# Shaping a nanobody against a recombinase family protein

The surface this nanobody covers on its target, a recombinase family protein from Kribbella, is formed mainly by two helical stretches. Their exposed side chains are a mix of hydrophobic and polar, and the neighbouring loops contribute an arginine and an aspartate.

Target sequence: MTGKAPAVAYVNANLLITESEVTRVRESMARFADEWGYDLDRVHVEDRTSGRSAFNAMVTQLTAEDITTVLVPSLHHFAGIGHPVEVKNHLQLLTAGRVIPTGTT

Starting nanobody: QVQLVETGGGLVQPGGSLRLSCTASGFTSDIASYTWYRQAPGKQRELVAVIKVINDKTNYTDSVRGRFTISRDNTKNMVYLQMNSLKPEDTAVYYCNVNLGSSWGQGTQVTVSS

Folding the sequences together gives this model.
């Protein structure tokens, strides 16, 4: 906890078939955060009913709390927001930080 | 809902300057960041400059760094983009945005041509 950099995560559950897959992705991201020294504050999950409100909440948190690290399973999770590489670039400019794809394992 | 109105665009020669303004109105209490985007014909809208409300920290895309300056007046819910040393590749419709959100104004056209 002490010395860990704060981070948030974004997951587009619409890309995942089952609730067990969503759980596995969330657990994988938590393990990634622990392994690489991030204090993962919140996982923002977009689902069928949320439109882009989870993404909007993440942006609000990033700017209000001056958090510079965003974890995502892969950039394709941004496809509901815009072109994945451009969404990454915009988030990196907003935060002056990094968007890190954690991969699925 | 936030309403966004962009002004200050125009036709300018290469090397010239323009100052864009954006007024935010409506539900403005939750604004945490202001951004300027631009969209050239046939291209996707790209973020150009950002300012965070909490600490006034700014950032810029590489193509405008050192030439453009974002600033704001928190007493008027206004944000500005000072554009210096303009180039033809800066030609675009410029939009402001709040919180990387999905609400957009009509934008303001900037045309840089000799």
């Amino acid at each position: 906890m002490t010395g860990k950099a704060p981070a948030v995560a974004y997951v587009n559950a619409n890309l995942l078939i089952t609730e067990s897959e969503v759980t596995r992705v969330r657990e994988s991201m938590a393990r990634f955060a622990d392994e690489w020294g991030y204090d993962l504050d919140r996982v923002h999950v977009e689902d069928r009913t949320s439109g882009r409100s989870a993404f909007n909440a993440m942006v609000t948190q990033l700017t209000a709390e001056d958090i510079t690290t965003v974890l995502v399973p892969s950039l394709h999770h941004f496809a509901g927001i815009g072109h994945p590489v451009e969404v990454k670039n915009h988030l990196q400019l907003l935060t002056a930080g990094r968007v890190i794809p954690t991969g699925t394992t | 809902q936030v309403q966004l109105v962009e002004t200050g665009g125009g036709l300018v020669q290469p090397g010239g300057s323009l100052r864009l303004s954006c007024t935010a109105s409506g539900f403005t209490s939750d604004i945490a960041s202001y951004t300027w985007y631009r969209q050239a014909p046939g291209k996707q809208r790209e973020l150009v400059a950002v300012i965070k409300v909490i600490n006034d920290k700014t950032n810029y895309t590489d193509s405008v760094r050192g030439r453009f300056t974002i600033s704001r007046d928190n007493t008027k819910n206004m944000v500005y983009l000072q554009m210096n040393s303009l180039k033809p590749e800066d030609t675009a419709v410029y939009y402001c945005n709040v919180n990387l959100g999905s609400s957009w104004g009509q934008g303001t056209q900037v045309t840089v041509s000799s």

Every structure and binding effect described here is predicted by computation, not measured. Residues are numbered sequentially along each chain, not by an antibody scheme, and all mutations are in the binder.

At the start, the binder's framework residues Y37 and L47 rest on target H90. In CDR2, V50 touches target L94, N59 holds target L93, and K52 and K57 form salt bridges with target D66. In CDR3, L100 and S102 meet target R52. Each variant is made from the best design so far and compared with it.

## CDR2 and CDR3 at target L93 and R52

The first variant is N59D+S102E. Binder N59 lies against target L93 and hydrogen-bonds to its backbone, while S102 touches target R52. The predicted effect is strongly negative, and the variant is dropped. No reliable bound arrangement emerges. Aspartate cannot donate a hydrogen bond as asparagine can, which may matter, but either mutation could be responsible.

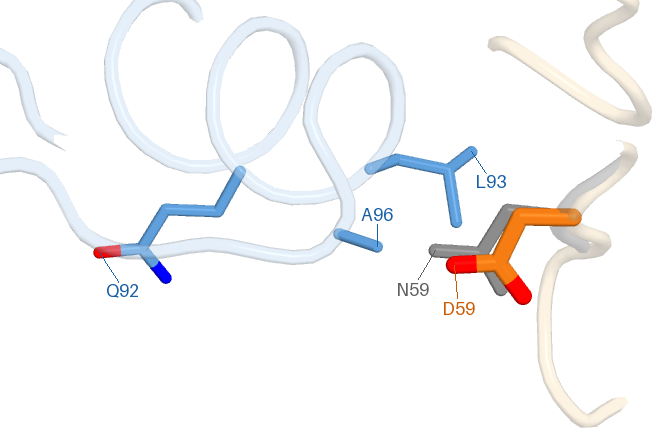
N59D near target Q92, L93 and A96, with the old side chain in gray, the new one in orange and target residues in blue. Only one of the repeated predictions is pictured each time, with dashes for its possible hydrogen bonds; a bond that most other predictions lack is treated as absent in the text.

## CDR1, its neighbouring loops and the helical face

S33H enlarges a CDR1 serine that only grazes target T63 and L94. Computed binding goes down, so the starting design stays. H33 now rests on target L94, while binder L100 loses that contact and picks up target F55. The histidine may be displacing a useful contact instead of adding one.

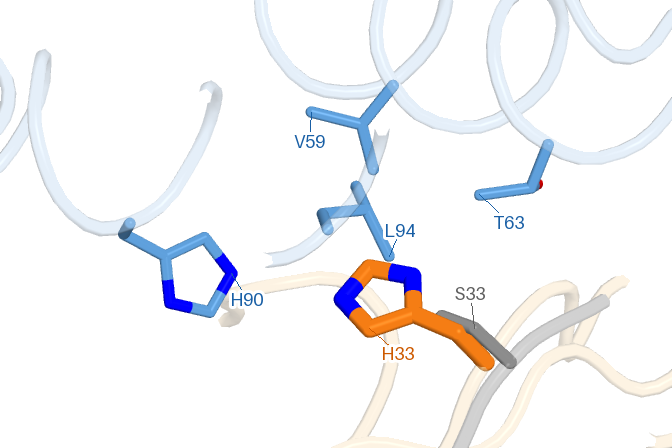
S33H with target V59, T63, H90 and L94.

S33Q+N55M changes the same serine along with N55, a CDR2 residue that brushes target D66. Computed binding falls sharply. The binder cannot be placed on the target with confidence, leaving no contacts to explain the loss.

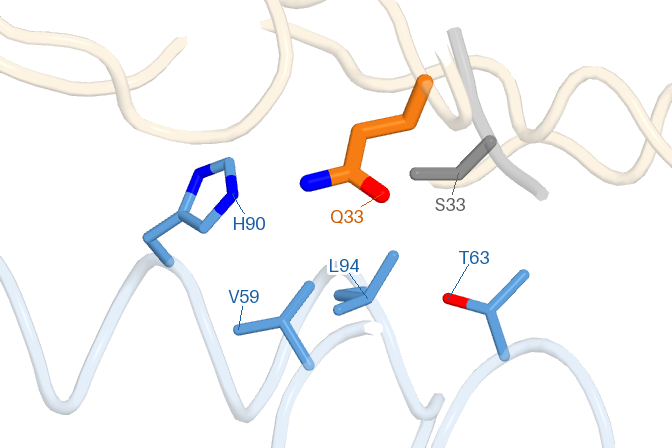
S33Q with target V59, T63, H90 and L94.

S33H+I54P pairs the histidine with a change at I54, which has only marginal contact with target T63 and A64. The predicted effect is neutral, and neither mutation is kept. H33 touches target L94 and now hydrogen-bonds to target H90, while P54 makes no lasting contact. Since S33H alone is unfavorable, proline seems to compensate indirectly, perhaps by reshaping CDR2.

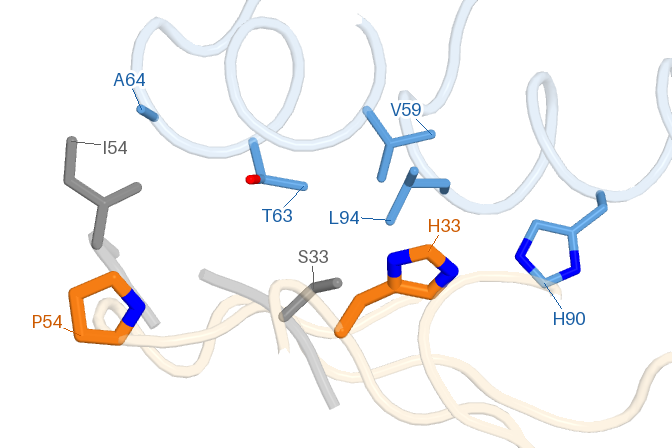
S33H+I54P with target V59, T63, A64, H90 and L94.

In S33H+L100F, the histidine's partner is in CDR3, where L100 touches target V59 and L94 and bonds through its backbone to target R52. Computed binding goes up greatly, and this becomes the best design so far. F100 keeps the backbone bond and settles among target F55, V59, I81, H90, L91 and L94. Binder H33 and T35 both hydrogen-bond to target H90, although Y37 loses its packing there. Comparison with S33H alone credits the gain to phenylalanine, at least when H33 is present. Its broad ring probably fills the hydrophobic pocket between the helices more fully than leucine does.

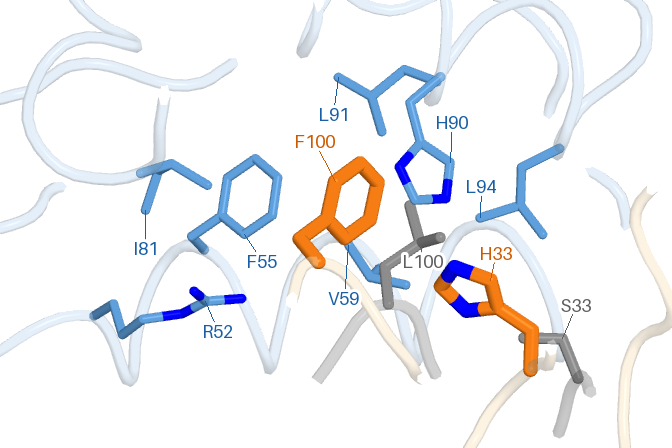
S33H+L100F with target R52, F55, V59, I81, H90, L91 and L94.

## The pocket and its rim

I54M+F100N replaces that ring and I54, which now rests on target A64. The predicted effect is negative. M54 touches target E65 and D66. N100 hydrogen-bonds to target N56 and H90 but keeps only target V59 among its hydrophobic partners, and binder H33 and T35 lose their bonds to target H90. The new polar contacts apparently do not repay these losses.

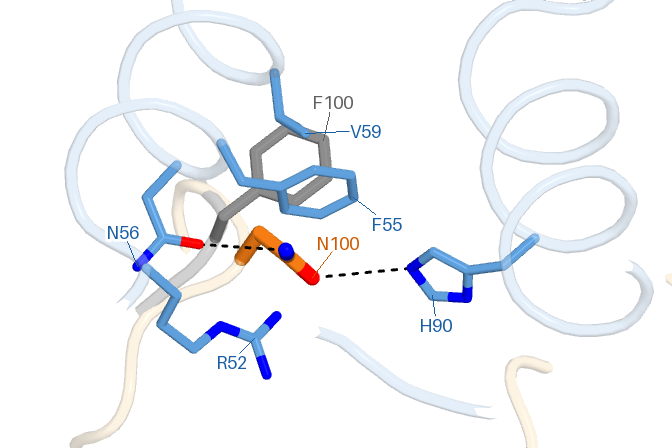
F100N with target R52, F55, N56, V59 and H90, the old binder overlaid on the new pose.

A32V alters a CDR1 alanine that has no consistent contact with the target. Computed binding goes up, and V32 is carried forward with H33 and F100. The valine reaches target T63, and binder T35 gains packing against target H90. A small branched side chain plausibly closes a gap at the rim, where threonine offers a methyl group.

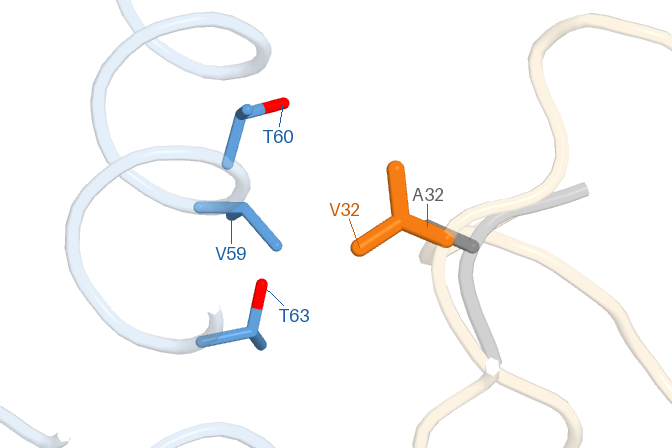
A32V with target V59, T60 and T63.

N59V+N99T replaces two binder asparagines: N59, bonded to the backbone of target L93, and N99, which skims target R52. The predicted effect is large and negative, with no dependable model of the complex. Valine's side chain cannot form the hydrogen bond, a possible cause that cannot be separated from the change at binder position 99.

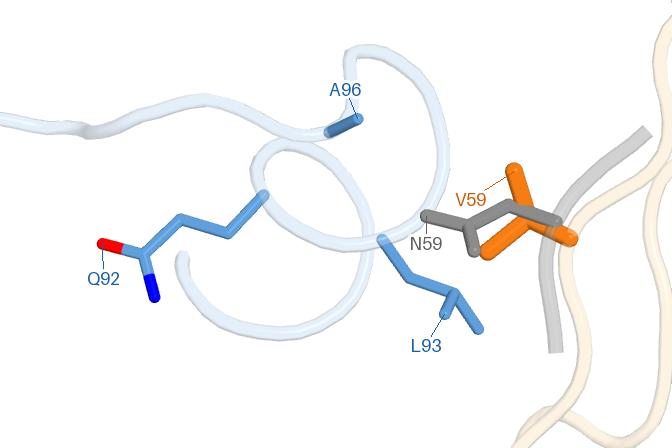
N59V with target Q92, L93 and A96.

V32P+F100L changes the valine on target T63 and returns the pocket residue to leucine. Computed binding drops steeply. P32 hardly reaches target V59, while L100 retains target F55 and H90 but gives up target V59, L91 and L94. Binder T35 also loses its bond to target H90. A less well filled pocket is a likely cost, and proline may distort CDR1 as well.

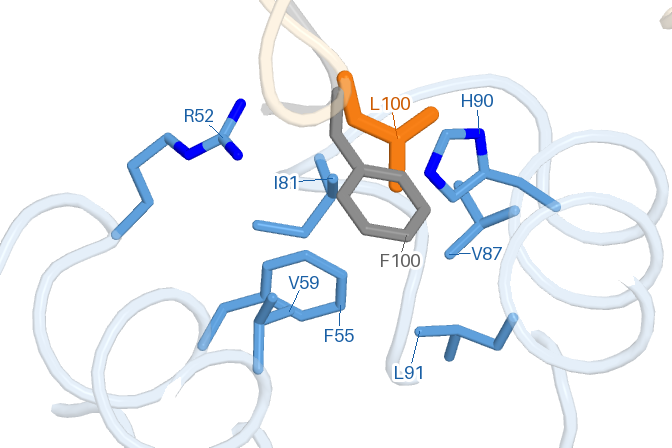
F100L with target R52, F55, V59, I81, V87, H90 and L91.

## Around target H90 and L94

H33A removes the ring that hydrogen-bonds to target H90 and leans on target L94. The predicted effect is negative. Alanine makes no such bond and scarcely reaches the leucine. Histidine thus appears useful in a design containing V32 and F100, although it is unfavorable when added alone to the starting design. A residue's value can depend on its neighbours.

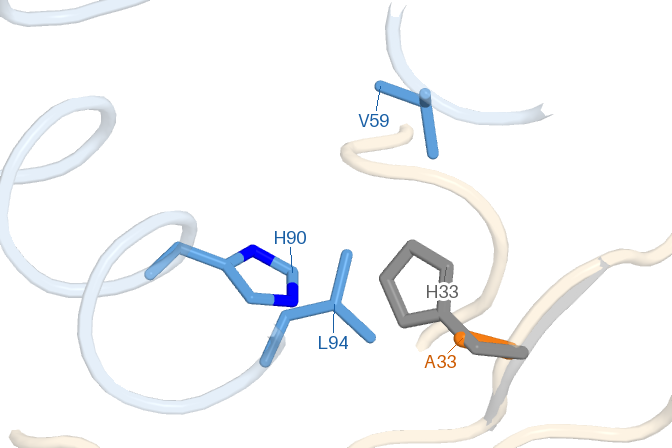
H33A with target V59, H90 and L94.

H33V+F100M replaces both that histidine and the phenylalanine in the pocket. Computed binding goes down a long way. V33 touches target L94 without bonding to target H90. M100 preserves much of the pocket contact but loses target V59, and binder V32 leaves target T63. Hydrophobic character alone seems a poor substitute for the shape and hydrogen bonding of the original pair.

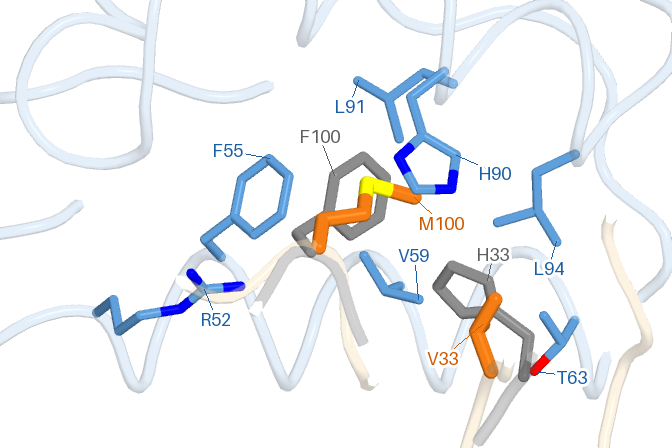
H33V+F100M with target R52, F55, V59, T63, H90, L91 and L94.

V32F+V50I enlarges two binder valines, which sit on target T63 and L93 respectively. Here the predicted effect is negative. I50 touches both target L93 and L94, but F32 loses target T63 and only grazes target T60. The bond from binder T35 to target H90 also disappears. The added bulk may shift how the binder sits, though neither mutation is tested alone.

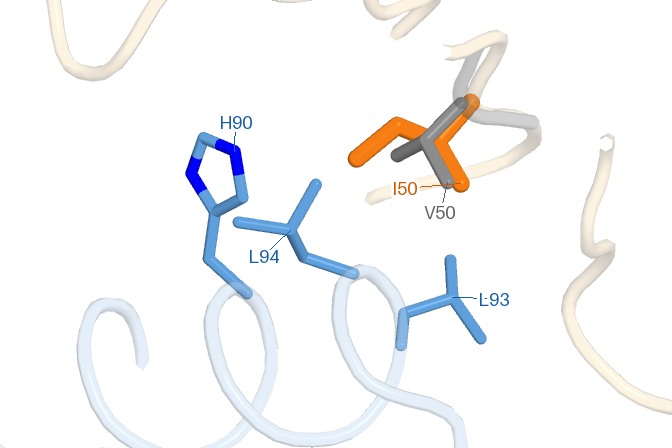
V50I with target H90, L93 and L94.

V32I+N99L again changes the valine on target T63, together with the asparagine lightly touching target R52. Computed binding declines severely. Both new side chains gain contacts: I32 spans target V59, T60 and T63, and L99 reaches target L94. Yet binder H33 and T35 both lose their hydrogen bonds to target H90, suggesting that the extra packing disrupts a more valuable arrangement.

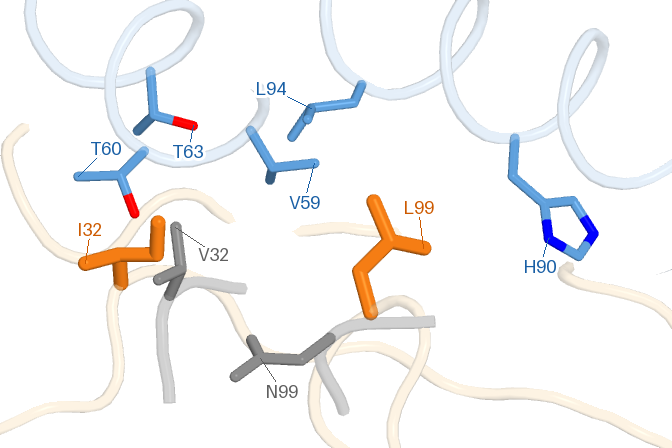
V32I+N99L with target V59, T60, T63, H90 and L94.

## CDR2 and the helix ends

N55M+N59R replaces binder N55, in faint contact with target T63 and D66, and N59, the backbone partner of target L93. The predicted effect is strongly negative. M55 finds no stable contact, and R59 lies against target L93 and A96 without the hydrogen bond. Binder V32 also loses target T63. Asparagine's short amide may suit that backbone site better than a long, charged side chain.

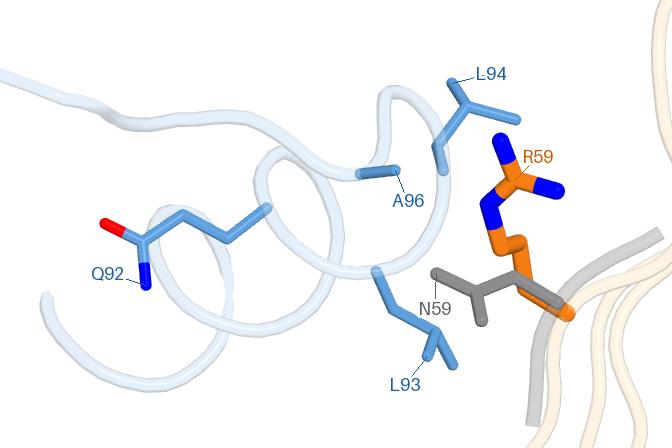
N59R with target Q92, L93, L94 and A96.

V50F+F100L puts a ring in place of the valine on target L93 and takes the ring out of the pocket. Computed binding falls far, and no trustworthy bound structure results. Crowding at binder position 50 and poorer pocket filling are both plausible, but there are no contacts to distinguish them.

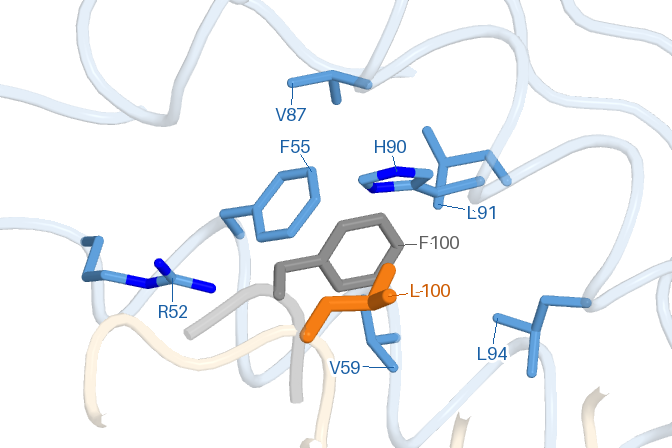
F100L with target R52, F55, V59, V87, H90, L91 and L94.

I54V trims the isoleucine resting on target A64. Computed binding is essentially unchanged, and I54 stays. Valine only brushes target T63 and A64, so this peripheral packing probably contributes little.

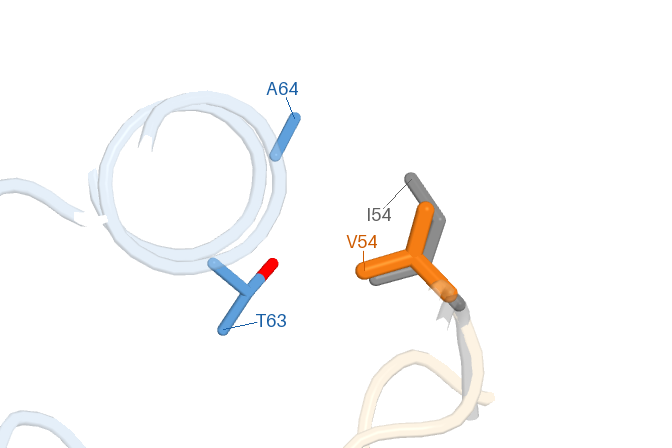
I54V with target T63 and A64.

T35S+K52R makes two conservative changes. Binder T35 touches and hydrogen-bonds to target H90, while K52 lies against target T63 and L94 and pairs with target D66. The predicted effect is positive, and both mutations are kept. The binder's new R52 retains the salt bridge and adds hydrogen bonds to the backbones of target T63 and L94. S35 has little contact with target H90, and binder Y37 gains target E86. Arginine's branched tip can donate several hydrogen bonds and may tie the two helix ends together, although its contribution is not isolated from serine's.

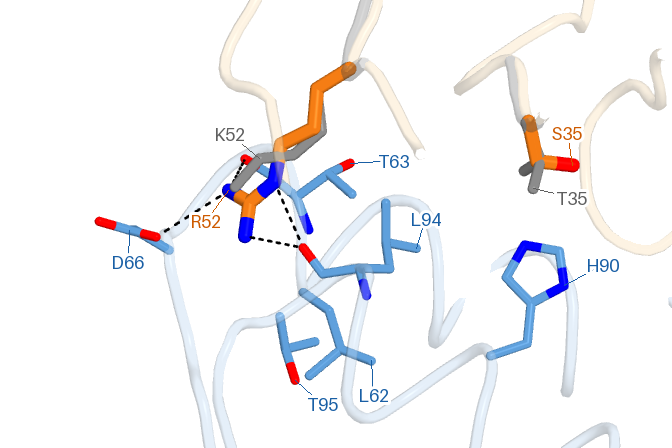
T35S+K52R with target L62, T63, D66, H90, L94 and T95.

## The whole interface

The best design overall carries A32V+S33H+T35S+K52R+L100F, and its predicted binding is far better than that of the starting nanobody, with a confidently modelled interface.

Final sequence: QVQLVETGGGLVQPGGSLRLSCTASGFTSDIVHYSWYRQAPGKQRELVAVIRVINDKTNYTDSVRGRFTISRDNTKNMVYLQMNSLKPEDTAVYYCNVNFGSSWGQGTQVTVSS

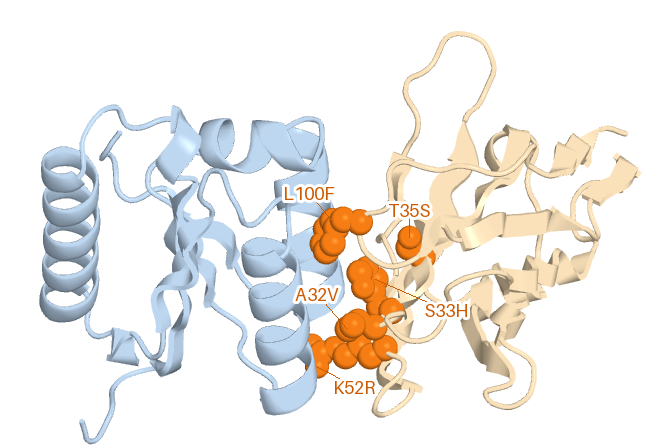
The final complex, with the target in pale blue, the binder in pale orange and side chains that differ from the start as orange spheres.

Against this target, the predictions favor phenylalanine at binder position 100, filling the pocket lined by target F55, V59, H90, L91 and L94. Alongside it, they favor histidine at 33 to hydrogen-bond with target H90, and a compact valine at 32 against target T63. Binder Y37, L47 and V50 cover the helix bearing target H90, L93 and L94.

In CDR2, the favored residues are arginine at 52, tested only with serine at 35, and asparagine at 59, both bonding to the target's backbone. Binder R52 and the unchanged K57 supply positive charge for target D66, while position 54 tolerates some variation.

The predictions argue against replacing binder F100 or N59, or adding bulk beyond valine at 32 or 50, though all of that evidence comes from paired mutations. They also discourage gaining hydrophobic contact at the expense of the hydrogen bond between binder H33 and target H90.